Engineer: A binder for this site has to cover an exposed hydrophobic patch while accommodating the arginines on its rim. The target is an M67 family peptidase from Thermoprotei, possibly one domain of it, and the binder is a 91-residue minibinder.

Target: MGIRKCRKPLKVKKEILNAILCEAKRNSIEICGLLFGTISKESFNVLSYALIRNVENSPISFKMDPREMFSEIIKHRNKSMDIVGLFHSHMTSVAPSTKDLYYMRLWNVPWLIVDRRGNFSAYIIENDELCLVETIVVE

Starting binder: NSDDEKDRKLIRAAIEILKEAKRTVKENPVTAEQMQRLFDKFVDFVAENNILDLAEKTKDPELKKEFDKEFDKFLDKWSAFRAPPSSPSSQ

Co-folded model of the target and the binder:
Amino acid sequence: MGIRKCRKPLKVKKEILNAILCEAKRNSIEICGLLFGTISKESFNVLSYALIRNVENSPISFKMDPREMFSEIIKHRNKSMDIVGLFHSHMTSVAPSTKDLYYMRLWNVPWLIVDRRGNFSAYIIENDELCLVETIVVE
Amino acid sequence: NSDDEKDRKLIRAAIEILKEAKRTVKENPVTAEQMQRLFDKFVDFVAENNILDLAEKTKDPELKKEFDKEFDKFLDKWSAFRAPPSSPSSQ
């Protein structure tokens, strides 16, 4: 019971989660990207995702390409979708790193961390406190 | 040629949004919320008016150069704001 659970879960379609897990498994560097959809009182609803180039090309760190991020945000805004989360991969653990915690303070949406073995976990910073976000996989 | 002039006016308006954001960031350290509002304002305008397509297609090379310059500056600042510092000296 070391981490508080956030009330609002991340709901993600199985096909999207599987695609992200597949990308993480295929790559020897950290992958990263954005999750798009809608935010309601009940959940962060993931309806689409975008893989964004990791400009650091590193197995232990990532930085999303800013022009690709902006382009994907515009593309999804034109479809009436908002950013509802971010994702990236780790080689060994799905817990957030110190760098991840810094990034998470700058975003008000869940952060999905995956590994290369099919594990995943989501987190958010609420009131300066790290919270576990339940990931609900839907059809 | 009035469609070309309308397009140039929209690109100039986008440039003014970027310049306003630059002035706001220079005046004070910005919070995450303030920076997000500046980003969202620009995103909304770009999406509503297809600014990226207009700037790519424009036949006004000086206007395109000015837009690309201000846009790249904004993206650099926005990216730096969103990226962790390489040392613990920044907050």

How do they meet?

Analyst: Every structure and outcome here is computed, not measured. Binder F39, F42, V43 and V46 on helix 2, L52 on helix 3, and F71 and L75 on helix 4 surround target F70. Binder D44 and D72 form salt bridges with target R77 and R67 respectively. Farther along, binder W78 meets target M69 and W107.

Engineer: How would D to S at position 44, D to G at 72 and F to Y at 81 change the interaction?

Analyst: They are predicted to weaken it. The mutant has no reliable pose. Removing both aspartates removes the salt bridges to target R77 and R67, a plausible cause, though glycine may also loosen helix 4. Binder F81 only grazes target L106.

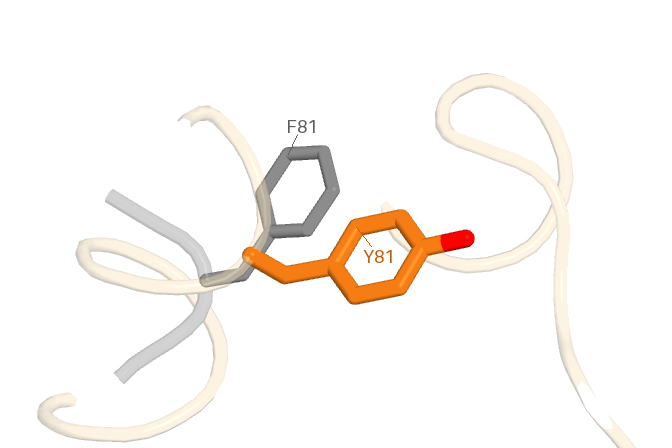
F to Y at position 81, with no target residue near enough to draw; close-ups show old side chains in gray, new ones in orange and target residues in blue. Dashes in these pictures mark polar contacts in a single prediction; the text follows the consensus of the predictions, so the two can differ.

Engineer: Suppose the current lead, still the starting design, acquires F to I at position 42, L to Y at 75 and A to I at 83. Which way does binding move?

Analyst: Sharply downward, the model predicts. No convincing complex emerges. Binder F42 and L75 both lie against target F70, so reshaping them together may spoil that pocket, but the edit at 83 could contribute too.

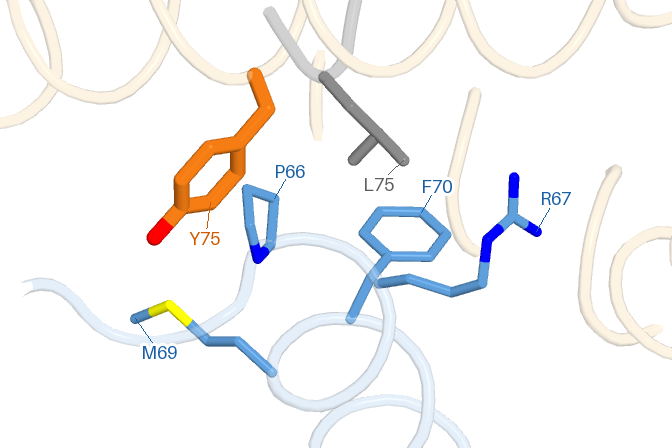
L to Y at position 75, with target P66, R67, M69 and F70.

Engineer: If we make D to F at position 44, V to A at 46 and A to F at 47, do we lose affinity?

Analyst: Yes, predicted affinity falls. The placement becomes uncertain. These helix 2 edits remove the charge facing target R77, shrink a side chain covering target F70 and I74, and put a ring where alanine just brushes the target. Any could be responsible.

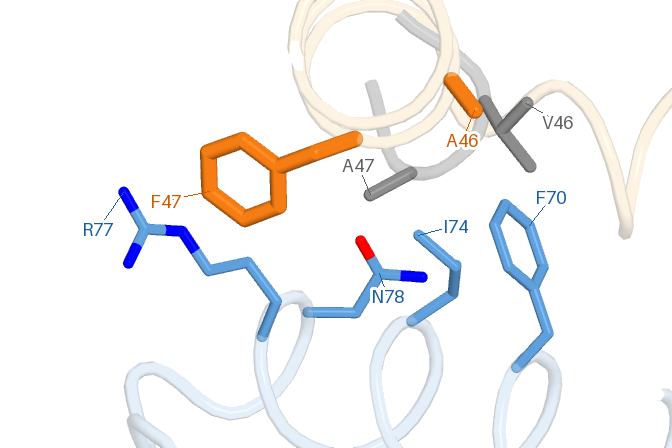
A to F at position 47 and V to A at 46, with target F70, I74, R77 and N78.

Engineer: Do A to R at position 47, D to L at 72 and A to M at 83 give better affinity than the current lead has?

Analyst: No, poorer computed affinity. The model cannot settle on a pose. The new arginine would sit near target R77, while target R67 loses its partner, binder D72, so unfavorable electrostatics is one reasonable reading.

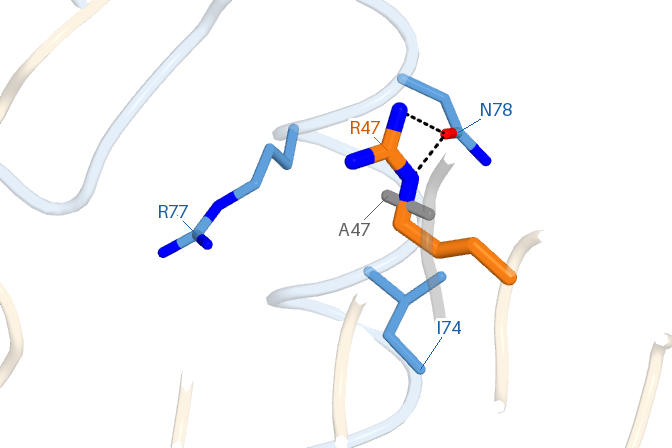
A to R at position 47, with target I74, R77 and N78.

Engineer: Summarise the binding consequence of L to E at position 75, S to E at 79 and F to S at 81.

Analyst: Greatly reduced binding, as modelled. No dependable pose remains. Binder L75 rests on target R67 and F70, and binder S79 on target P66. Burying carboxylates there would cost their hydration, which may outweigh any attraction to the arginine.

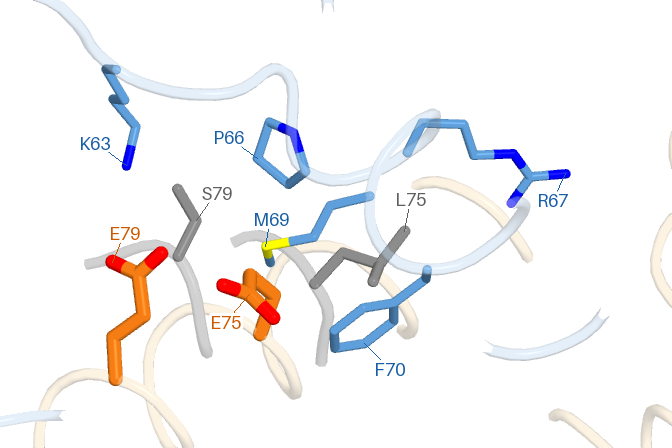
L to E at position 75 and S to E at 79, with target K63, P66, R67, M69 and F70.

Engineer: What would N to D at position 50, D to Y at 72 and A to L at 83 do to the interaction?

Analyst: The prediction is that they weaken it. The docking is left unresolved. Binder N50, in a loop, has no steady contact, and A83 only skims target Y102, Y103 and L106. Losing the bridge from binder D72 to target R67 is again a suspect, though never an isolated one.

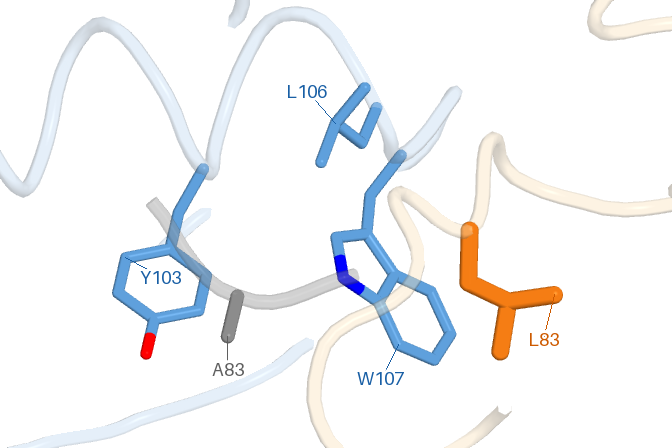
A to L at position 83, overlaid on the earlier design's pose, with target Y103, L106 and W107.

Engineer: If the current lead acquires S to N at position 79, where does binding go?

Analyst: Probably nowhere; the prediction stays flat. The pose shifts, but asparagine leans on target P66 as serine does. This helix 4 position apparently tolerates a slightly larger neutral side chain. The edit is not kept.

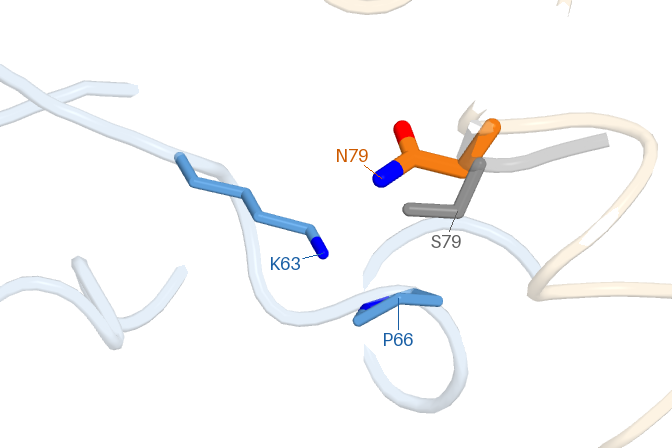
S to N at position 79, with target K63 and P66.

Engineer: Does L to W at position 52 cost us affinity?

Analyst: Yes, predicted affinity falls steeply. Leucine sits against target F70, whereas the tryptophan mutant cannot be placed with confidence. The indole is probably too large for this part of the pocket.

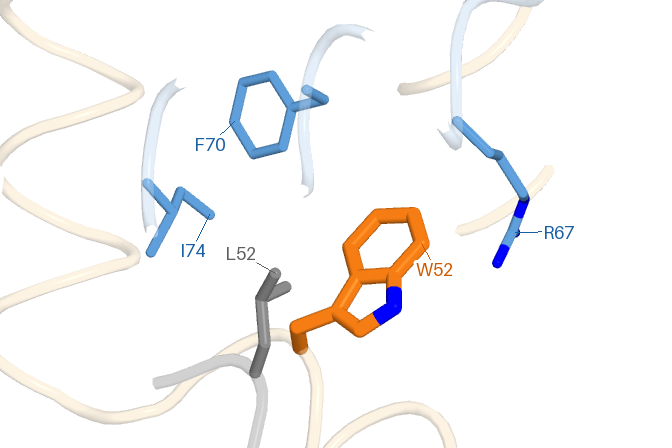
L to W at position 52, with target R67, F70 and I74.

Engineer: Do V to L at position 46, A to W at 47 and Q to D at 91 improve on the current lead's affinity?

Analyst: No, modelled affinity is much poorer. There is no trustworthy pose. Binder Q91 has no lasting contact, so crowding is the likelier cause: binder V46 and A47 both face target I74, and both grow.

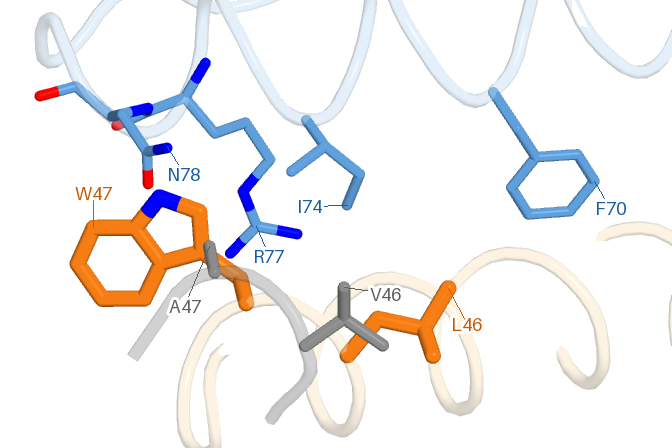
A to W at position 47 and V to L at 46, with target F70, I74, R77 and N78.

Engineer: Sum up what F to W at position 71 means for binding.

Analyst: Reduced binding is expected. Phenylalanine fits against target R67 and F70, but with tryptophan the arrangement becomes doubtful. An indole can stack on arginine, yet here it may lack the room.

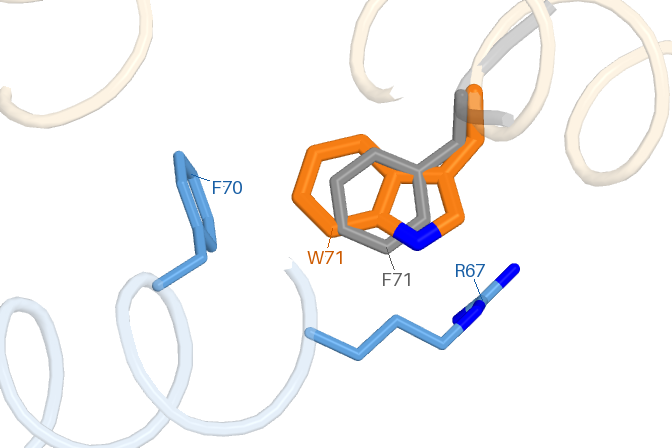
F to W at position 71, with target R67 and F70.

Engineer: How would L to I at position 52 change the interaction?

Analyst: It likely wouldn't, by the prediction. Isoleucine gives up leucine's steady contact with target F70 at no evident cost. Alongside the tryptophan mutant, that suggests avoiding bulk matters more here than the contact itself. Leucine stays.

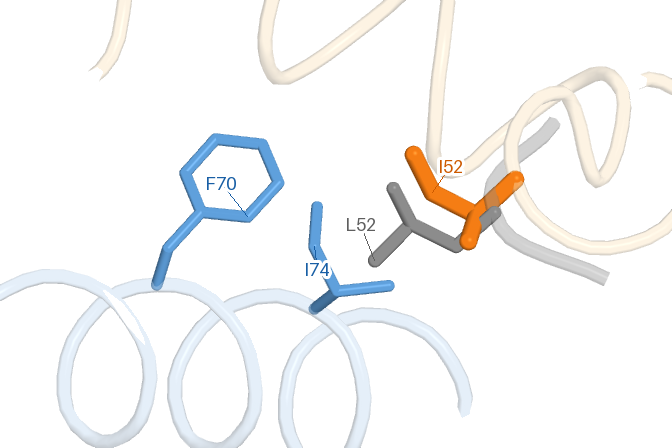
L to I at position 52, with target F70 and I74.

Engineer: With A to D at position 47, which direction would binding move?

Analyst: Downward, according to the model. Alanine lightly touches target I74, R77 and N78, and aspartate yields no clear pose despite the nearby arginine. Every mutant replacing this alanine fares worse, which suggests tight space, although only this one isolates the position.

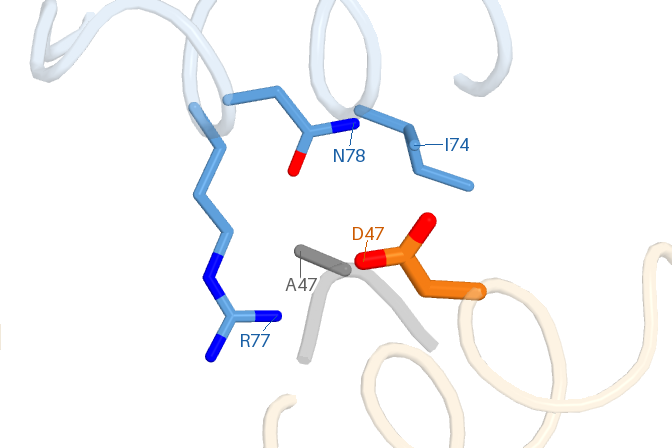
A to D at position 47, with target I74, R77 and N78.

Engineer: If we make D to A at position 7, R to M at 82 and P to G at 84, do we lose affinity?

Analyst: No, we are predicted to gain it, and this mutant becomes the current lead. Binder R82 touches target L106 and hydrogen-bonds to its backbone. Methionine drops that bond but lies against both target L106 and W107, plausibly suiting that nonpolar surface. Glycine gives up most of proline's contact with target Y102 and Y103, and position 7, on helix 1, stays off the interface. The pose shifts, bringing binder L52 onto target I74 and binder W78 onto target P66. No edit can claim the gain alone.

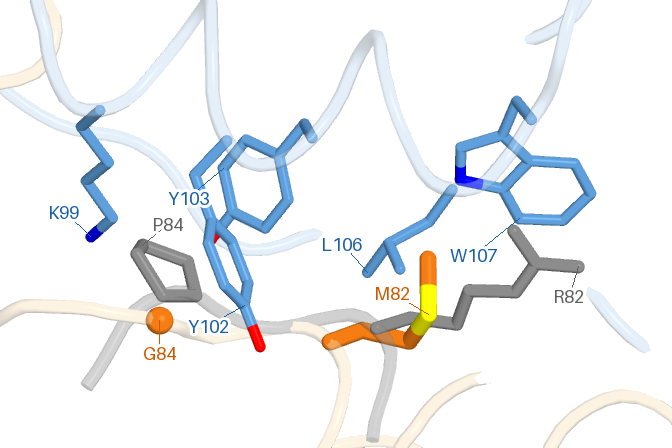
R to M at position 82 and P to G at 84, with target K99, Y102, Y103, L106 and W107.

Engineer: Do F to Y at position 81, P to K at 88 and S to L at 90 give better affinity than the current lead has?

Analyst: No, poorer predicted affinity. In the current lead's tail, P88 rests on target I60, while S90 hydrogen-bonds to target E30 and the I60 backbone and touches target H90. Neither replacement holds a contact, so the tail may come unmoored. Position 81 loses its backbone hydrogen bond to target Y102, and the newly gained contacts of binder L52 and W78 disappear.

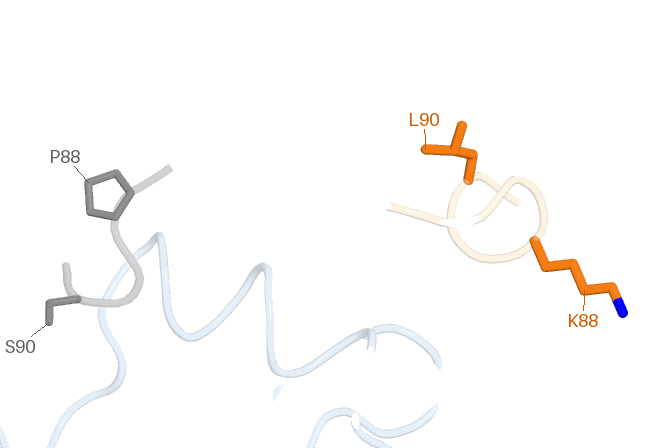
S to L at position 90 and P to K at 88, with the old binder overlaid on the new pose and no target residue near enough to draw.

Engineer: Summarise the binding consequence of F to L at position 71.

Analyst: Enhanced binding, as computed, so the edit joins the current lead. Leucine keeps the contacts with target R67 and F70, the pose adjusts, and binder V43 reaches target I73. Since tryptophan does worse here, a smaller hydrophobe may let the helices settle more snugly.

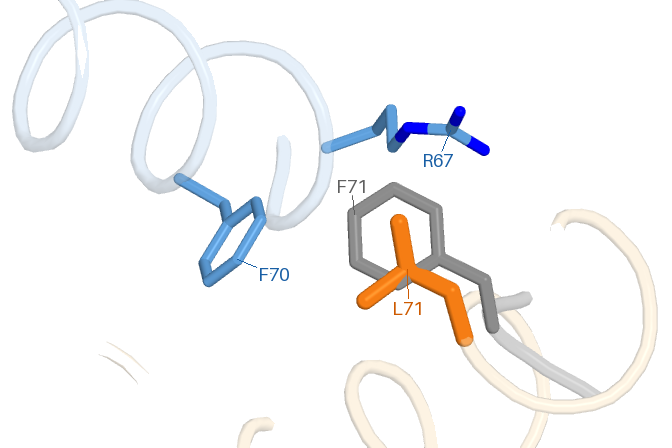
F to L at position 71, with target R67 and F70.

Engineer: How would Q to M at position 36, F to Y at 81 and A to Q at 83 change the interaction?

Analyst: They are predicted to strengthen it, and all are carried forward. Alanine at 83 only grazes target K99, Y102 and Y103, whereas glutamine packs against target K63 and M64 and hydrogen-bonds to the M64 backbone. Its amide may suit that loop, though no mutant isolates it. The backbones of binder M82 and G84 gain hydrogen bonds to target W107 and K63 respectively.

Some contacts go: binder W78 with target P66, binder S79 with target K63, and binder M82 with target Y103. Position 36 loses its faint touch on target L106 and W107, and Y81 lacks the bond to target Y102. That tyrosine also appears in weaker mutants, so its own effect is unclear.

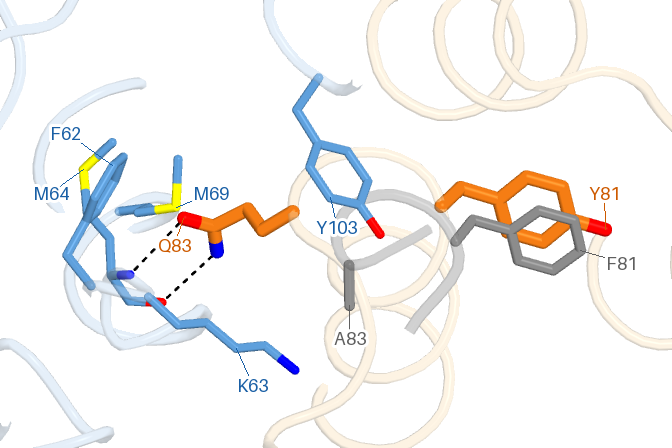
A to Q at position 83 and F to Y at 81, with target F62, K63, M64, M69 and Y103.

Engineer: Which design is best overall?

Analyst: This latest mutant, with a confidently modelled interface and far better predicted binding than the start. It carries A7, M36, L71, Y81, M82, Q83 and G84.

Final binder: NSDDEKARKLIRAAIEILKEAKRTVKENPVTAEQMMRLFDKFVDFVAENNILDLAEKTKDPELKKEFDKELDKFLDKWSAYMQGPSSPSSQ

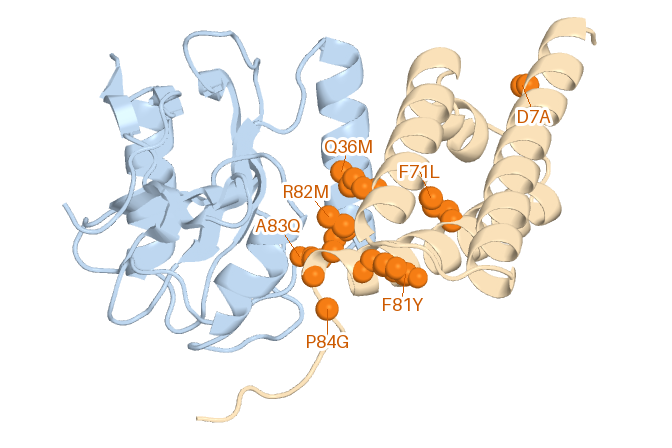
The whole final complex, with the target in pale blue, the binder in pale orange and side chains that differ from the start as orange spheres.

Engineer: So what does this target want from a binder?

Analyst: The predictions favor a fitted hydrophobic pocket around target F70, extending to I73 and I74, built from binder F39, F42, V43, V46, L52, L71 and L75. They favor leucine over aromatics at 71, alanine at 47, and no tryptophan at 52.

At the rim, the best model pairs binder D44 with target R77, and binder D68 and D72 with target R67. Beyond the pocket, binder W78 and M82 cover target M69, L106 and W107, a neutral residue at 79 meets target P66, and binder Q83 and G84 hydrogen-bond to the target loop at K63 and M64. The support for M82, Q83 and G84 comes only from combined edits.

The predictions argue against crowding the pocket and, less directly, against placing charge inside it or removing the acids beside it.